The site on this target was a run of greasy side chains on helices, edged by acids on one side and an arginine on the other. A binder had to cover the grease with nonpolar surface and still place the right charge opposite each charged neighbor. The target was the ANTAR domain-containing protein from Dehalococcoidia bacterium; ANTAR domains are best known as RNA-binding modules of bacterial regulators. The binder was an antibody Fv, with heavy chain HC and light chain LC, each numbered sequentially from its first residue.

Target sequence: MKGNTEPRTTETGRLMTTDDLLQALNQVTSTADARALLSRAMRVTGARQHRQLQLSELVQMCEALAVEGGAIQKVAEEIAMSALRD

Starting binder sequence: VH: EVKLEESGGGLVQAGGSMKLSCVASGFDFERFPMNWVRQSPEKGLEWVAEIGIRAFGYATHYAESVKGRFSISRDDSRSTVYLQMNNLRAEDTGIYYCTRPISPFNTALKYWGQGTSVTVSS VL: DIVLTQSPASLAVSPGQRATISCRPSESVDKEGLSFMNWFQQKPGQPPKLLIYAASNLASGVPARFTGSGSGTDFSLNIHPMEEDDIAMYFCQQTRQVHSTFGGGTKLEIK

Here is the predicted structure of the unmutated complex.
């Protein structure tokens, strides 16, 4: 159940989608809560569901999610950190 | 409020060793990668080392000029980052700053200690 | 390593006027819509103070008279209007790589 690396791409050039973020969030909270958090982040940032997120969009999504604190904050920060380091 | 306080600097003979410490407070230390940056009149500002967080296996990175001689480490329970410096040389002389980025992922180094002075004599 | 060339090395500006400092990386510091260029101010006896991150974002607590611009291999820091409090050394830094590098610095003085 704790597949840490699957949604993060190791594939050349493939960026995360909002579905990849949902999957990561679901590792630390319920699916219902994860979906609600993601929906709020998409409204704040303007990100579109099912589309690849540019690095700047992914960072904005992670910033919006990190406001939640706790485990959500840690997941969001780790995703952004990994993406920003390549 | 975020505070970083370096210590352990001083005068040391070339070829000697010295260990620097940086005690952090006012933030959740374990969430942040931590860095050392040094400054000298001759070389200006020079990034030295970074240590990552537990989620990334505490991965370390070093400037080429110090690789093999310096070792960065951290103790999350004490909110402290360390820099072990071995085989010191005159060019290692400078002020050593402990730094933290704006956020765990934003790499811009917003928080700096006052620095600790290291003088390597020959 | 990415070398950052700052110019000028020294600049004297009258209060109220505009100071412009350039930083030119040896290769692009951009990645997917972000520029990994930061600017610092340093006064004597103090650590560097972050002014601008990601080329153009003003750090918290920094006056709006500081502006950053540029992308790729051509960046600038603009100070307008120049104030006496702005006398300092200024450094650019790239963080596109974990192995980051700093520019050589620009000394800003009052004319």
């Amino acid at each position: 159940m704790k597949g840490n690396t699957e949604p993060r791409t190791t594939e050349t050039g493939r960026l995360m989608t909002t579905d990849d973020l949902l999957q990561a969030l679901n590792q630390v909270t319920s699916t219902a809560d994860a979906r609600a958090l993601l929906s709020r982040a998409m409204r704040v940032t303007g990100a579109r569901q099912h589309r690849q997120l540019q690095l700047s969009e992914l960072v904005q999504m992670c910033e919006a999610l990190a406001v939640e604190g706790g485990a959500i904050q840690k997941v969001a920060e780790e995703i952004a950190m990994s993406a920003l380091r390549d | 409020e975020v505070k970083l306080e370096e210590s352990g600097g001083g005068l040391v003979q070339a070829g000697g060793s010295m260990k620097l410490s940086c005690v952090a407070s006012g933030f959740d230390f374990e969430r942040f990668p931590m860095n050392w940056v040094r400054q000298s009149p001759e070389k200006g500002l020079e990034w030295v080392a970074e240590i990552g967080i537990r989620a990334f296996g505490y991965a370390t990175h070093y400037a080429e000029s110090v690789k093999g001689r310096f070792s960065i480490s951290r103790d999350d329970s004490r909110s402290t980052v360390y820099l072990q410096m071995n085989n010191l040389r005159a060019e290692d002389t400078g002020i050593y700053y402990c730094t933290r980025p704006i956020s765990p992922f934003n790499t811009a180094l917003k928080y700096w200690g006052q620095g600790t002075s290291v003088t390597v004599s020959s | 390593d990415i070398v950052l060339t700052q110019s000028p090395a020294s600049l004297a500006v009258s209060p109220g006027q505009r100071a412009t400092i350039s930083c030119r990386p040896s290769e692009s510091v951009d990645k997917e819509g972000l520029s990994f260029m930061n600017w610092f101010q340093q006064k004597p006896g103090q650590p560097p103070k972050l002014l601008i991150y990601a080329a153009s974002n003003l750090a918290s607590g920094v006056p709006a008279r500081f502006t950053g611009s540029g992308s790729g291999t051509d960046f600038s820091l603009n100070i307008h209007p120049m104030e006496e409090d702005d006398i300092a050394m200024y450094f650019c830094q790239q963080t596109r790589q974990v192995h980051s590098t700093f520019g050589g610095g620009t000394k800003l003085e009052i004319k």

The structures were computed, and the binding outcomes were presumably reasonable guesses from a structure prediction model; nothing here was measured.

In the starting model, HC F105 sat at the center, against target V59, E63, E77, A80, M81 and L84. HC I53 and F56 covered M81, with F56 also touching E78 and S82. Two salt bridges flanked them: HC R31 with target E77, and HC E50 with target R85. HC P104 rested on E77. On the light chain, K31, E32, L34 and F36 gathered around target L55.

The first variant paired HC F105W with LC S35I. Mutant HC F105W/LC S35I; the target binding was predicted to be enhanced, and it became the parent sequence. W105 gained a hydrogen bond to target E63 and kept E77, A80, M81 and L84, but gave up V59. HC P33 and P104 both picked up M81. LC residue 35 had no steady target contact before or after. The two mutations came together, so neither can be credited alone.

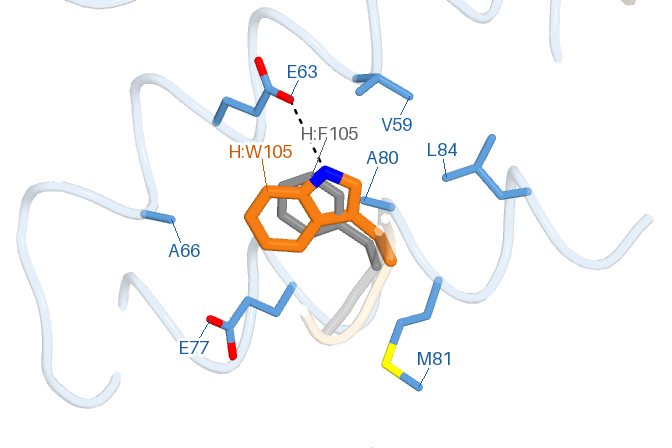
HC F105W beside target E63, E77, A80, M81 and L84, with the old side chain in gray, the new one in orange and the target's residues in blue. Dashes in these pictures mark polar contacts in a single prediction; some don't hold up in repeat predictions, and the text doesn't count them.

The next variant carried HC E50P and F56V, one at the R85 salt bridge and the other over M81. Next to the parent sequence, the E50P/F56V variant was predicted to bind the target far worse, and it was dropped. The model settled on no reliable placement, so its new contacts cannot be read. Proline has no charge to offer R85, and valine is smaller than phenylalanine; either change could plausibly have hurt.

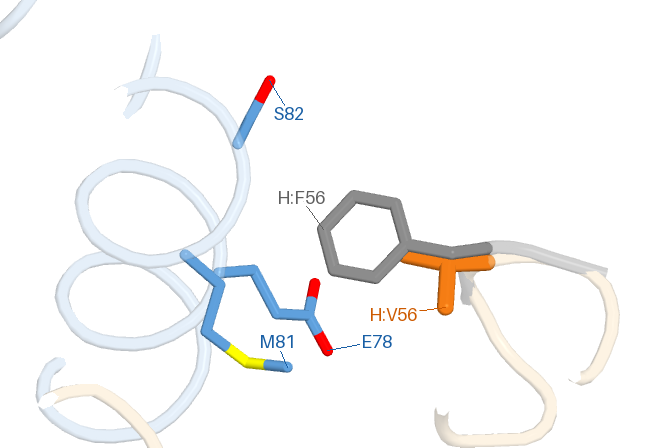
HC F56V, laid onto the earlier design's pose, near target E78, M81 and S82.

HC T107I followed as a single mutation in the third heavy-chain loop. The T107I variant's predicted affinity for the target increased, and the mutation was carried forward. T107 had made no steady contact with the target, and I107 only grazed R85. So slight a contact does not explain the gain.

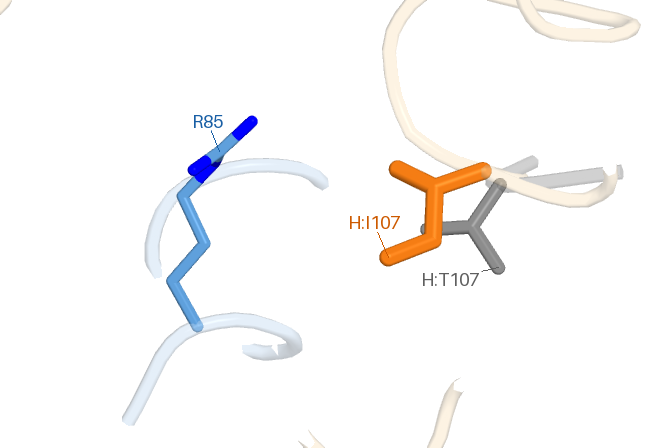
HC T107I near target R85.

HC F56V returned, this time with HC W105H. Mutant F56V/W105H; the target binding was predicted to be strongly diminished, and the parent sequence stood. V56 kept only a marginal touch on M81, where F56 had also covered E78 and S82. H105 held on to E63 and A80 but lost the hydrogen bond to E63 and its contacts with E77, M81 and L84. P104 also came away from M81. A new backbone-to-backbone hydrogen bond between LC E32 and target S56 did not make up for this. The likely reason is lost nonpolar cover, though the pair hides each mutation's share.

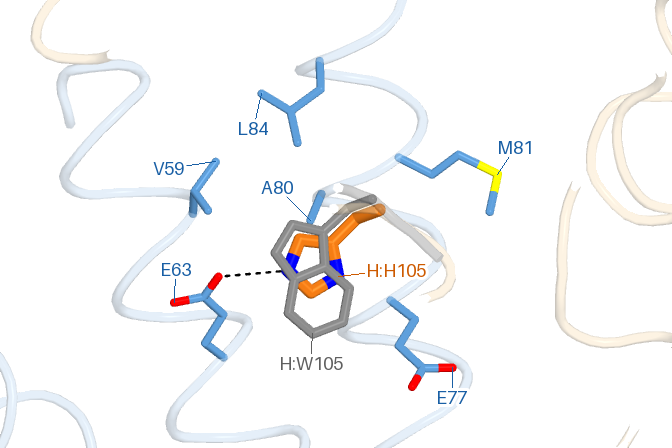
HC W105H near target E63, E77, A80, M81 and L84.

Another variant joined HC P104D to LC V98R. Next to the parent sequence, it was predicted to bind the target far worse, and it was not kept. P104 had rested on target E77 and M81, and LC V98 on target R85. No trustworthy pose emerged for the variant. Charge offers a plausible reason: the mutations would set an acid near an acid and an arginine near an arginine. Which did more harm is unknown.

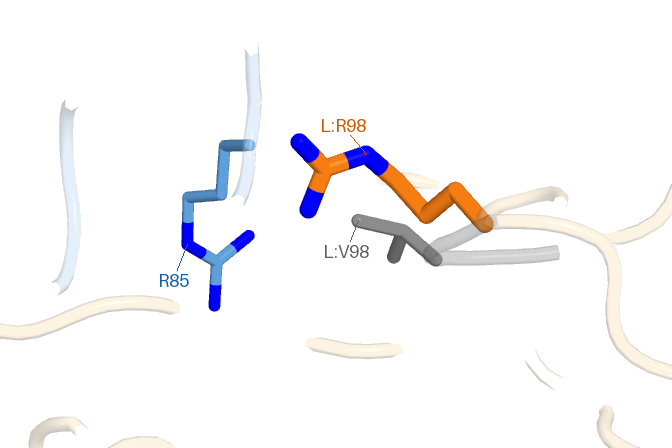
LC V98R, laid onto the earlier design's pose, near target R85.

HC F56L was then tried alone. The F56L variant's predicted affinity for the target decreased, plainly but not drastically, and F56 stayed. L56 still covered M81 but lost E78 and S82, while LC E32 gained a backbone-to-backbone hydrogen bond with S56. Leucine is nonpolar but lacks the broad aromatic ring, which probably accounts for the thinner cover.

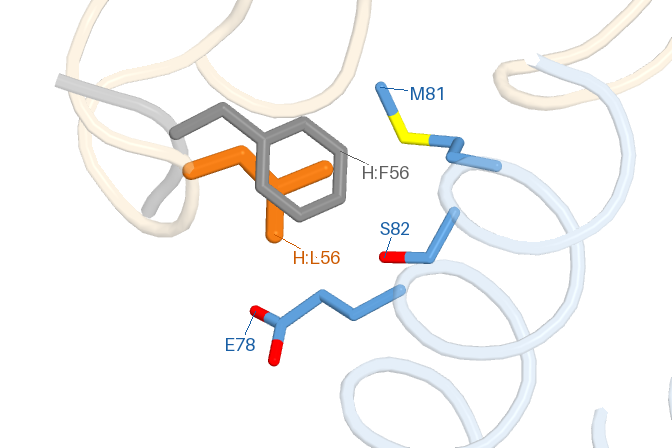
HC F56L near target E78, M81 and S82.

HC R31K came together with LC E32Y. Mutant HC R31K/LC E32Y; the target binding was predicted to be greatly diminished, and the parent sequence was unchanged. R31 had formed the salt bridge with target E77, and LC E32 had lain against L55. The variant had no dependable pose. Lysine keeps the positive charge, so loss of charge at position 31 cannot be the reason; the tyrosine removed a negative charge from LC 32. The contacts do not settle which mutation mattered.

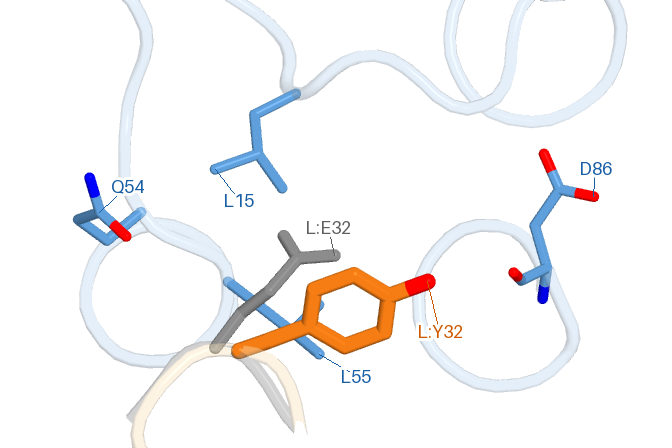
LC E32Y, laid onto the earlier design's pose, near target L15, Q54, L55 and D86.

HC I53G tested a single position in the second heavy-chain loop. Next to the parent sequence, the I53G variant was predicted to bind the target far worse, and I53 was retained. I53 had covered target M81. Glycine has no side chain to do so, and the model no longer placed the binder with confidence. With only one mutation present, the predicted loss belongs to this position.

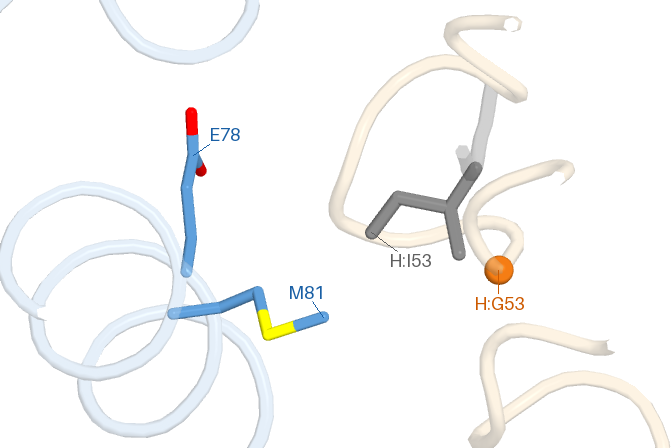
HC I53G near target E78 and M81.

HC F56L came back, now alongside HC W105F. The F56L/W105F variant's predicted affinity for the target increased greatly, and both mutations entered the parent sequence. L56 covered M81 and S82. F105 gave up the hydrogen bond to E63 along with M81 and L84, but reached C62, A66 and A76 while keeping E63, E77 and A80. Around it, E50 now also lay against R85, I107 touched L84, and LC E32 touched Q54. Because F56L alone had been predicted to weaken binding, the gain depended on W105F, at least with L56 present. A smaller, wholly nonpolar ring probably suited these alanines better.

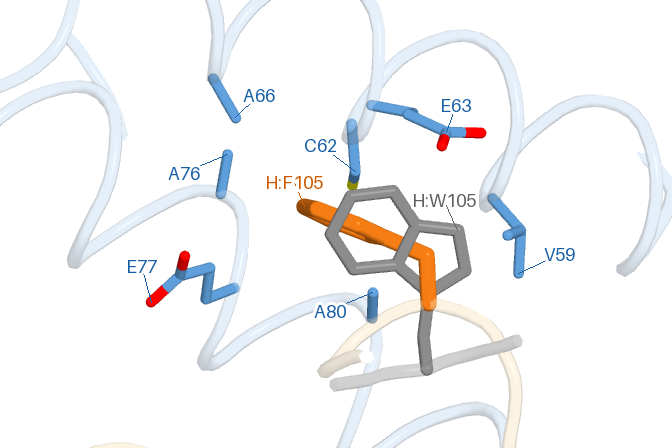
HC W105F near target C62, E63, A66, A76, E77 and A80.

HC R31I was combined with HC F105Y. Mutant R31I/F105Y; the target binding was predicted to be severely diminished, and neither mutation was kept. The binder moved to a different place: Y105 lay against target A24, V75, E78 and I79, while I31 only brushed Q27. Isoleucine cannot form a salt bridge with E77, and tyrosine adds a polar hydroxyl to the central ring. Either could have helped dislodge the binder.

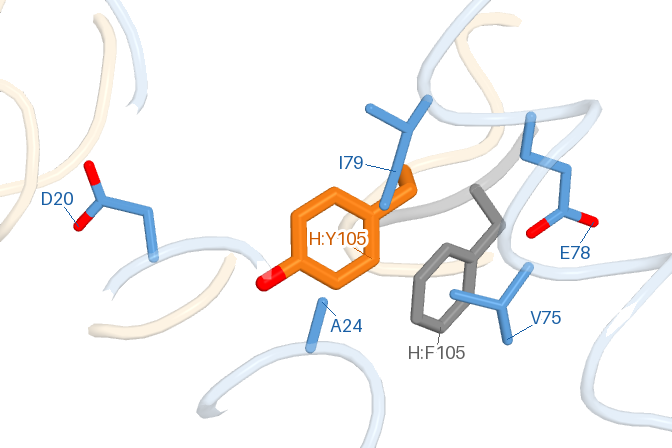
HC F105Y near target A24, V75, E78 and I79, with the old binder laid onto the new pose.

HC I107A and LC E32R were tried together. Next to the parent sequence, the variant was predicted to bind the target far worse, so I107 and E32 remained. I107 had covered target L84; A107 merely grazed R85. LC E32 had touched Q54 and L55, and its side chain had hydrogen-bonded to the backbone of L55. Its own backbone had bonded to L55 and S56. R32 kept only faint contacts there, the pose shifted, and HC E50 lost its packing against R85. Alanine's small size and the reversed charge at LC 32 are both plausible causes.

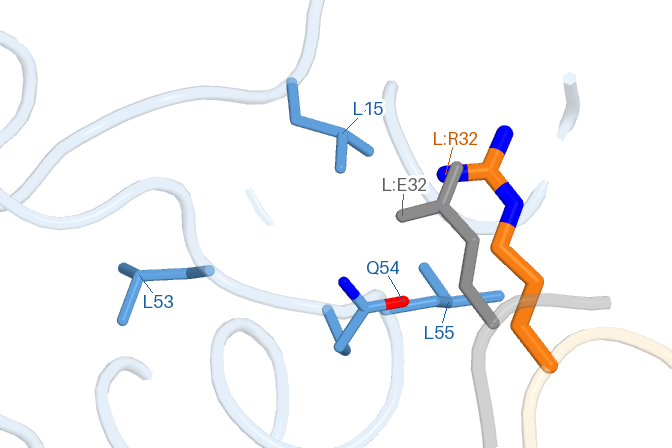
LC E32R near target L15, Q54 and L55.

LC K31Y was a single mutation at the light-chain edge of the site. The K31Y variant's predicted affinity for the target decreased, and K31 was kept. The side chain of K31 had hydrogen-bonded to the backbone of target D86 and lain along L55, despite sitting near the like charge of R14. Y31 kept L55 but not the hydrogen bond. The pose shifted, and HC E50 again lost its packing against R85. Losing the bond at D86 probably outweighed any relief from R14.

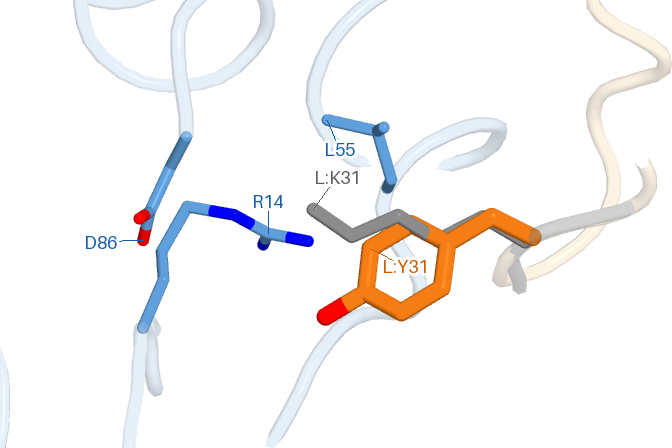
LC K31Y near target R14, L55 and D86.

HC A55S was paired with HC F105H. Mutant A55S/F105H; the target binding was predicted to be heavily diminished, and the parent sequence held. S55 gained a hydrogen bond to target E78, where A55 had only packed, and HC P33 gained M81. H105, however, kept just E63 and A80, losing C62, A66, A76 and E77. The more polar ring is the likelier culprit, but the serine was never tested apart from it.

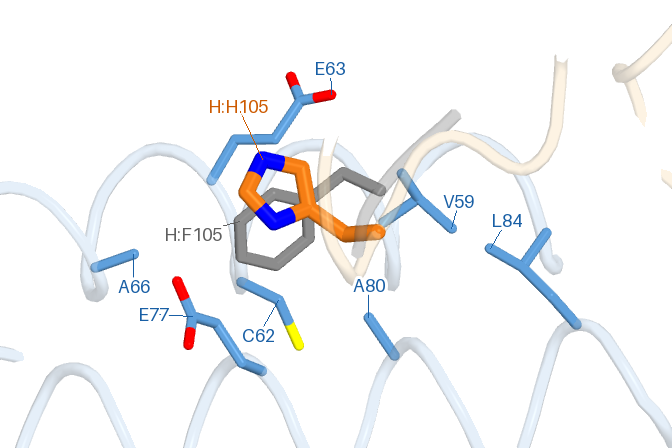
HC F105H near target C62, E63, A66, E77 and A80.

HC I53P was joined by HC F105W. Next to the parent sequence, the I53P/F105W variant was predicted to bind the target far worse, and it was set aside. P53 still touched M81. W105 recovered M81 and L84 but lost C62, A66 and A76. The pose shifted; E50 lost its packing on R85, I107 left L84, and LC E32 left Q54, while L56 gained R85. The bulkier tryptophan may have fitted poorly, but the proline could also have contributed.

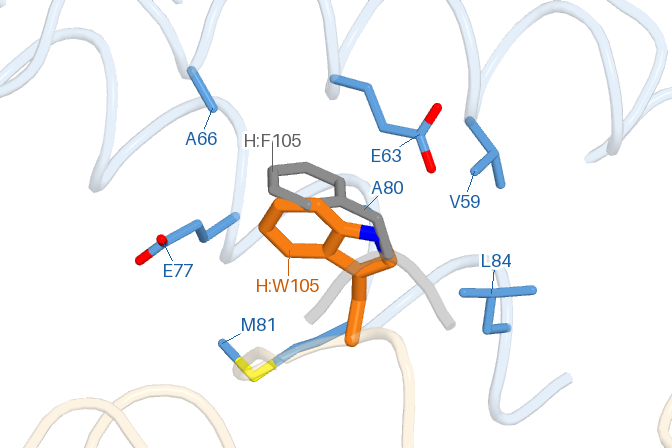
HC F105W near target E63, E77, A80, M81 and L84.

HC P101D and N106V arrived together. The P101D/N106V variant's predicted affinity for the target increased, and both were carried forward. P101 had made no steady contact; D101 formed a salt bridge with target R85. V106 only skimmed L84, as N106 had. P33 gained M81, and F105 gained V59 while losing A76. The new pairing of opposite charges is the clearest likely reason, though N106V was not tested separately.

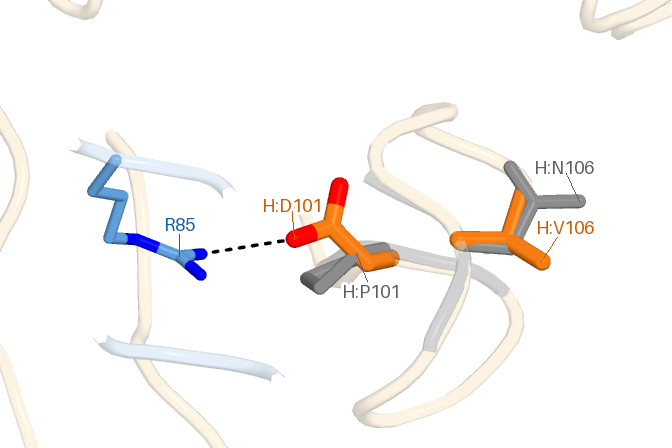
HC P101D and N106V near target R85.

This last variant was the overall best, predicted to bind far better than the starting design. It differed from the start by HC F56L, P101D, N106V and T107I, and LC S35I; HC 105 was phenylalanine again.

Final binder sequence: VH: EVKLEESGGGLVQAGGSMKLSCVASGFDFERFPMNWVRQSPEKGLEWVAEIGIRALGYATHYAESVKGRFSISRDDSRSTVYLQMNNLRAEDTGIYYCTRDISPFVIALKYWGQGTSVTVSS VL: DIVLTQSPASLAVSPGQRATISCRPSESVDKEGLIFMNWFQQKPGQPPKLLIYAASNLASGVPARFTGSGSGTDFSLNIHPMEEDDIAMYFCQQTRQVHSTFGGGTKLEIK

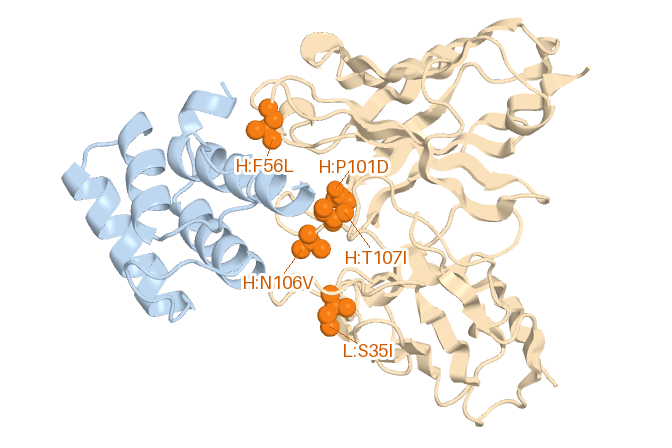
The whole final complex, with the target in pale blue, the binder in pale orange and the side chains that differ from the start as orange spheres.

The predictions favored a binder built around HC F105, a plain aromatic ring among V59, C62, A66 and A80. Tryptophan was tolerated in some settings but did worse than phenylalanine beside L56. Histidine and tyrosine appeared only in losing pairs, so polar rings there look risky rather than excluded. HC I53 should keep a nonpolar side chain over M81: glycine alone was costly, and proline failed in company. At HC 56, leucine worked with F105 but not with W105, and valine did poorly in both pairs.

The charged rim called for opposites. The predictions favored acids at HC 50 and 101 facing R85, and arginine at HC 31 facing E77; the substitutes at 31 and 50 were tested only in pairs. They also favored keeping HC P104 and LC V98 uncharged, since like charges face both, though that evidence is a single pair. HC 107 favored isoleucine over threonine, for reasons the contacts do not show. On the light chain, K31 earned its place at the D86 backbone, and E32 is best left alone beside L55 and S56, with the caveat that its replacements never stood alone.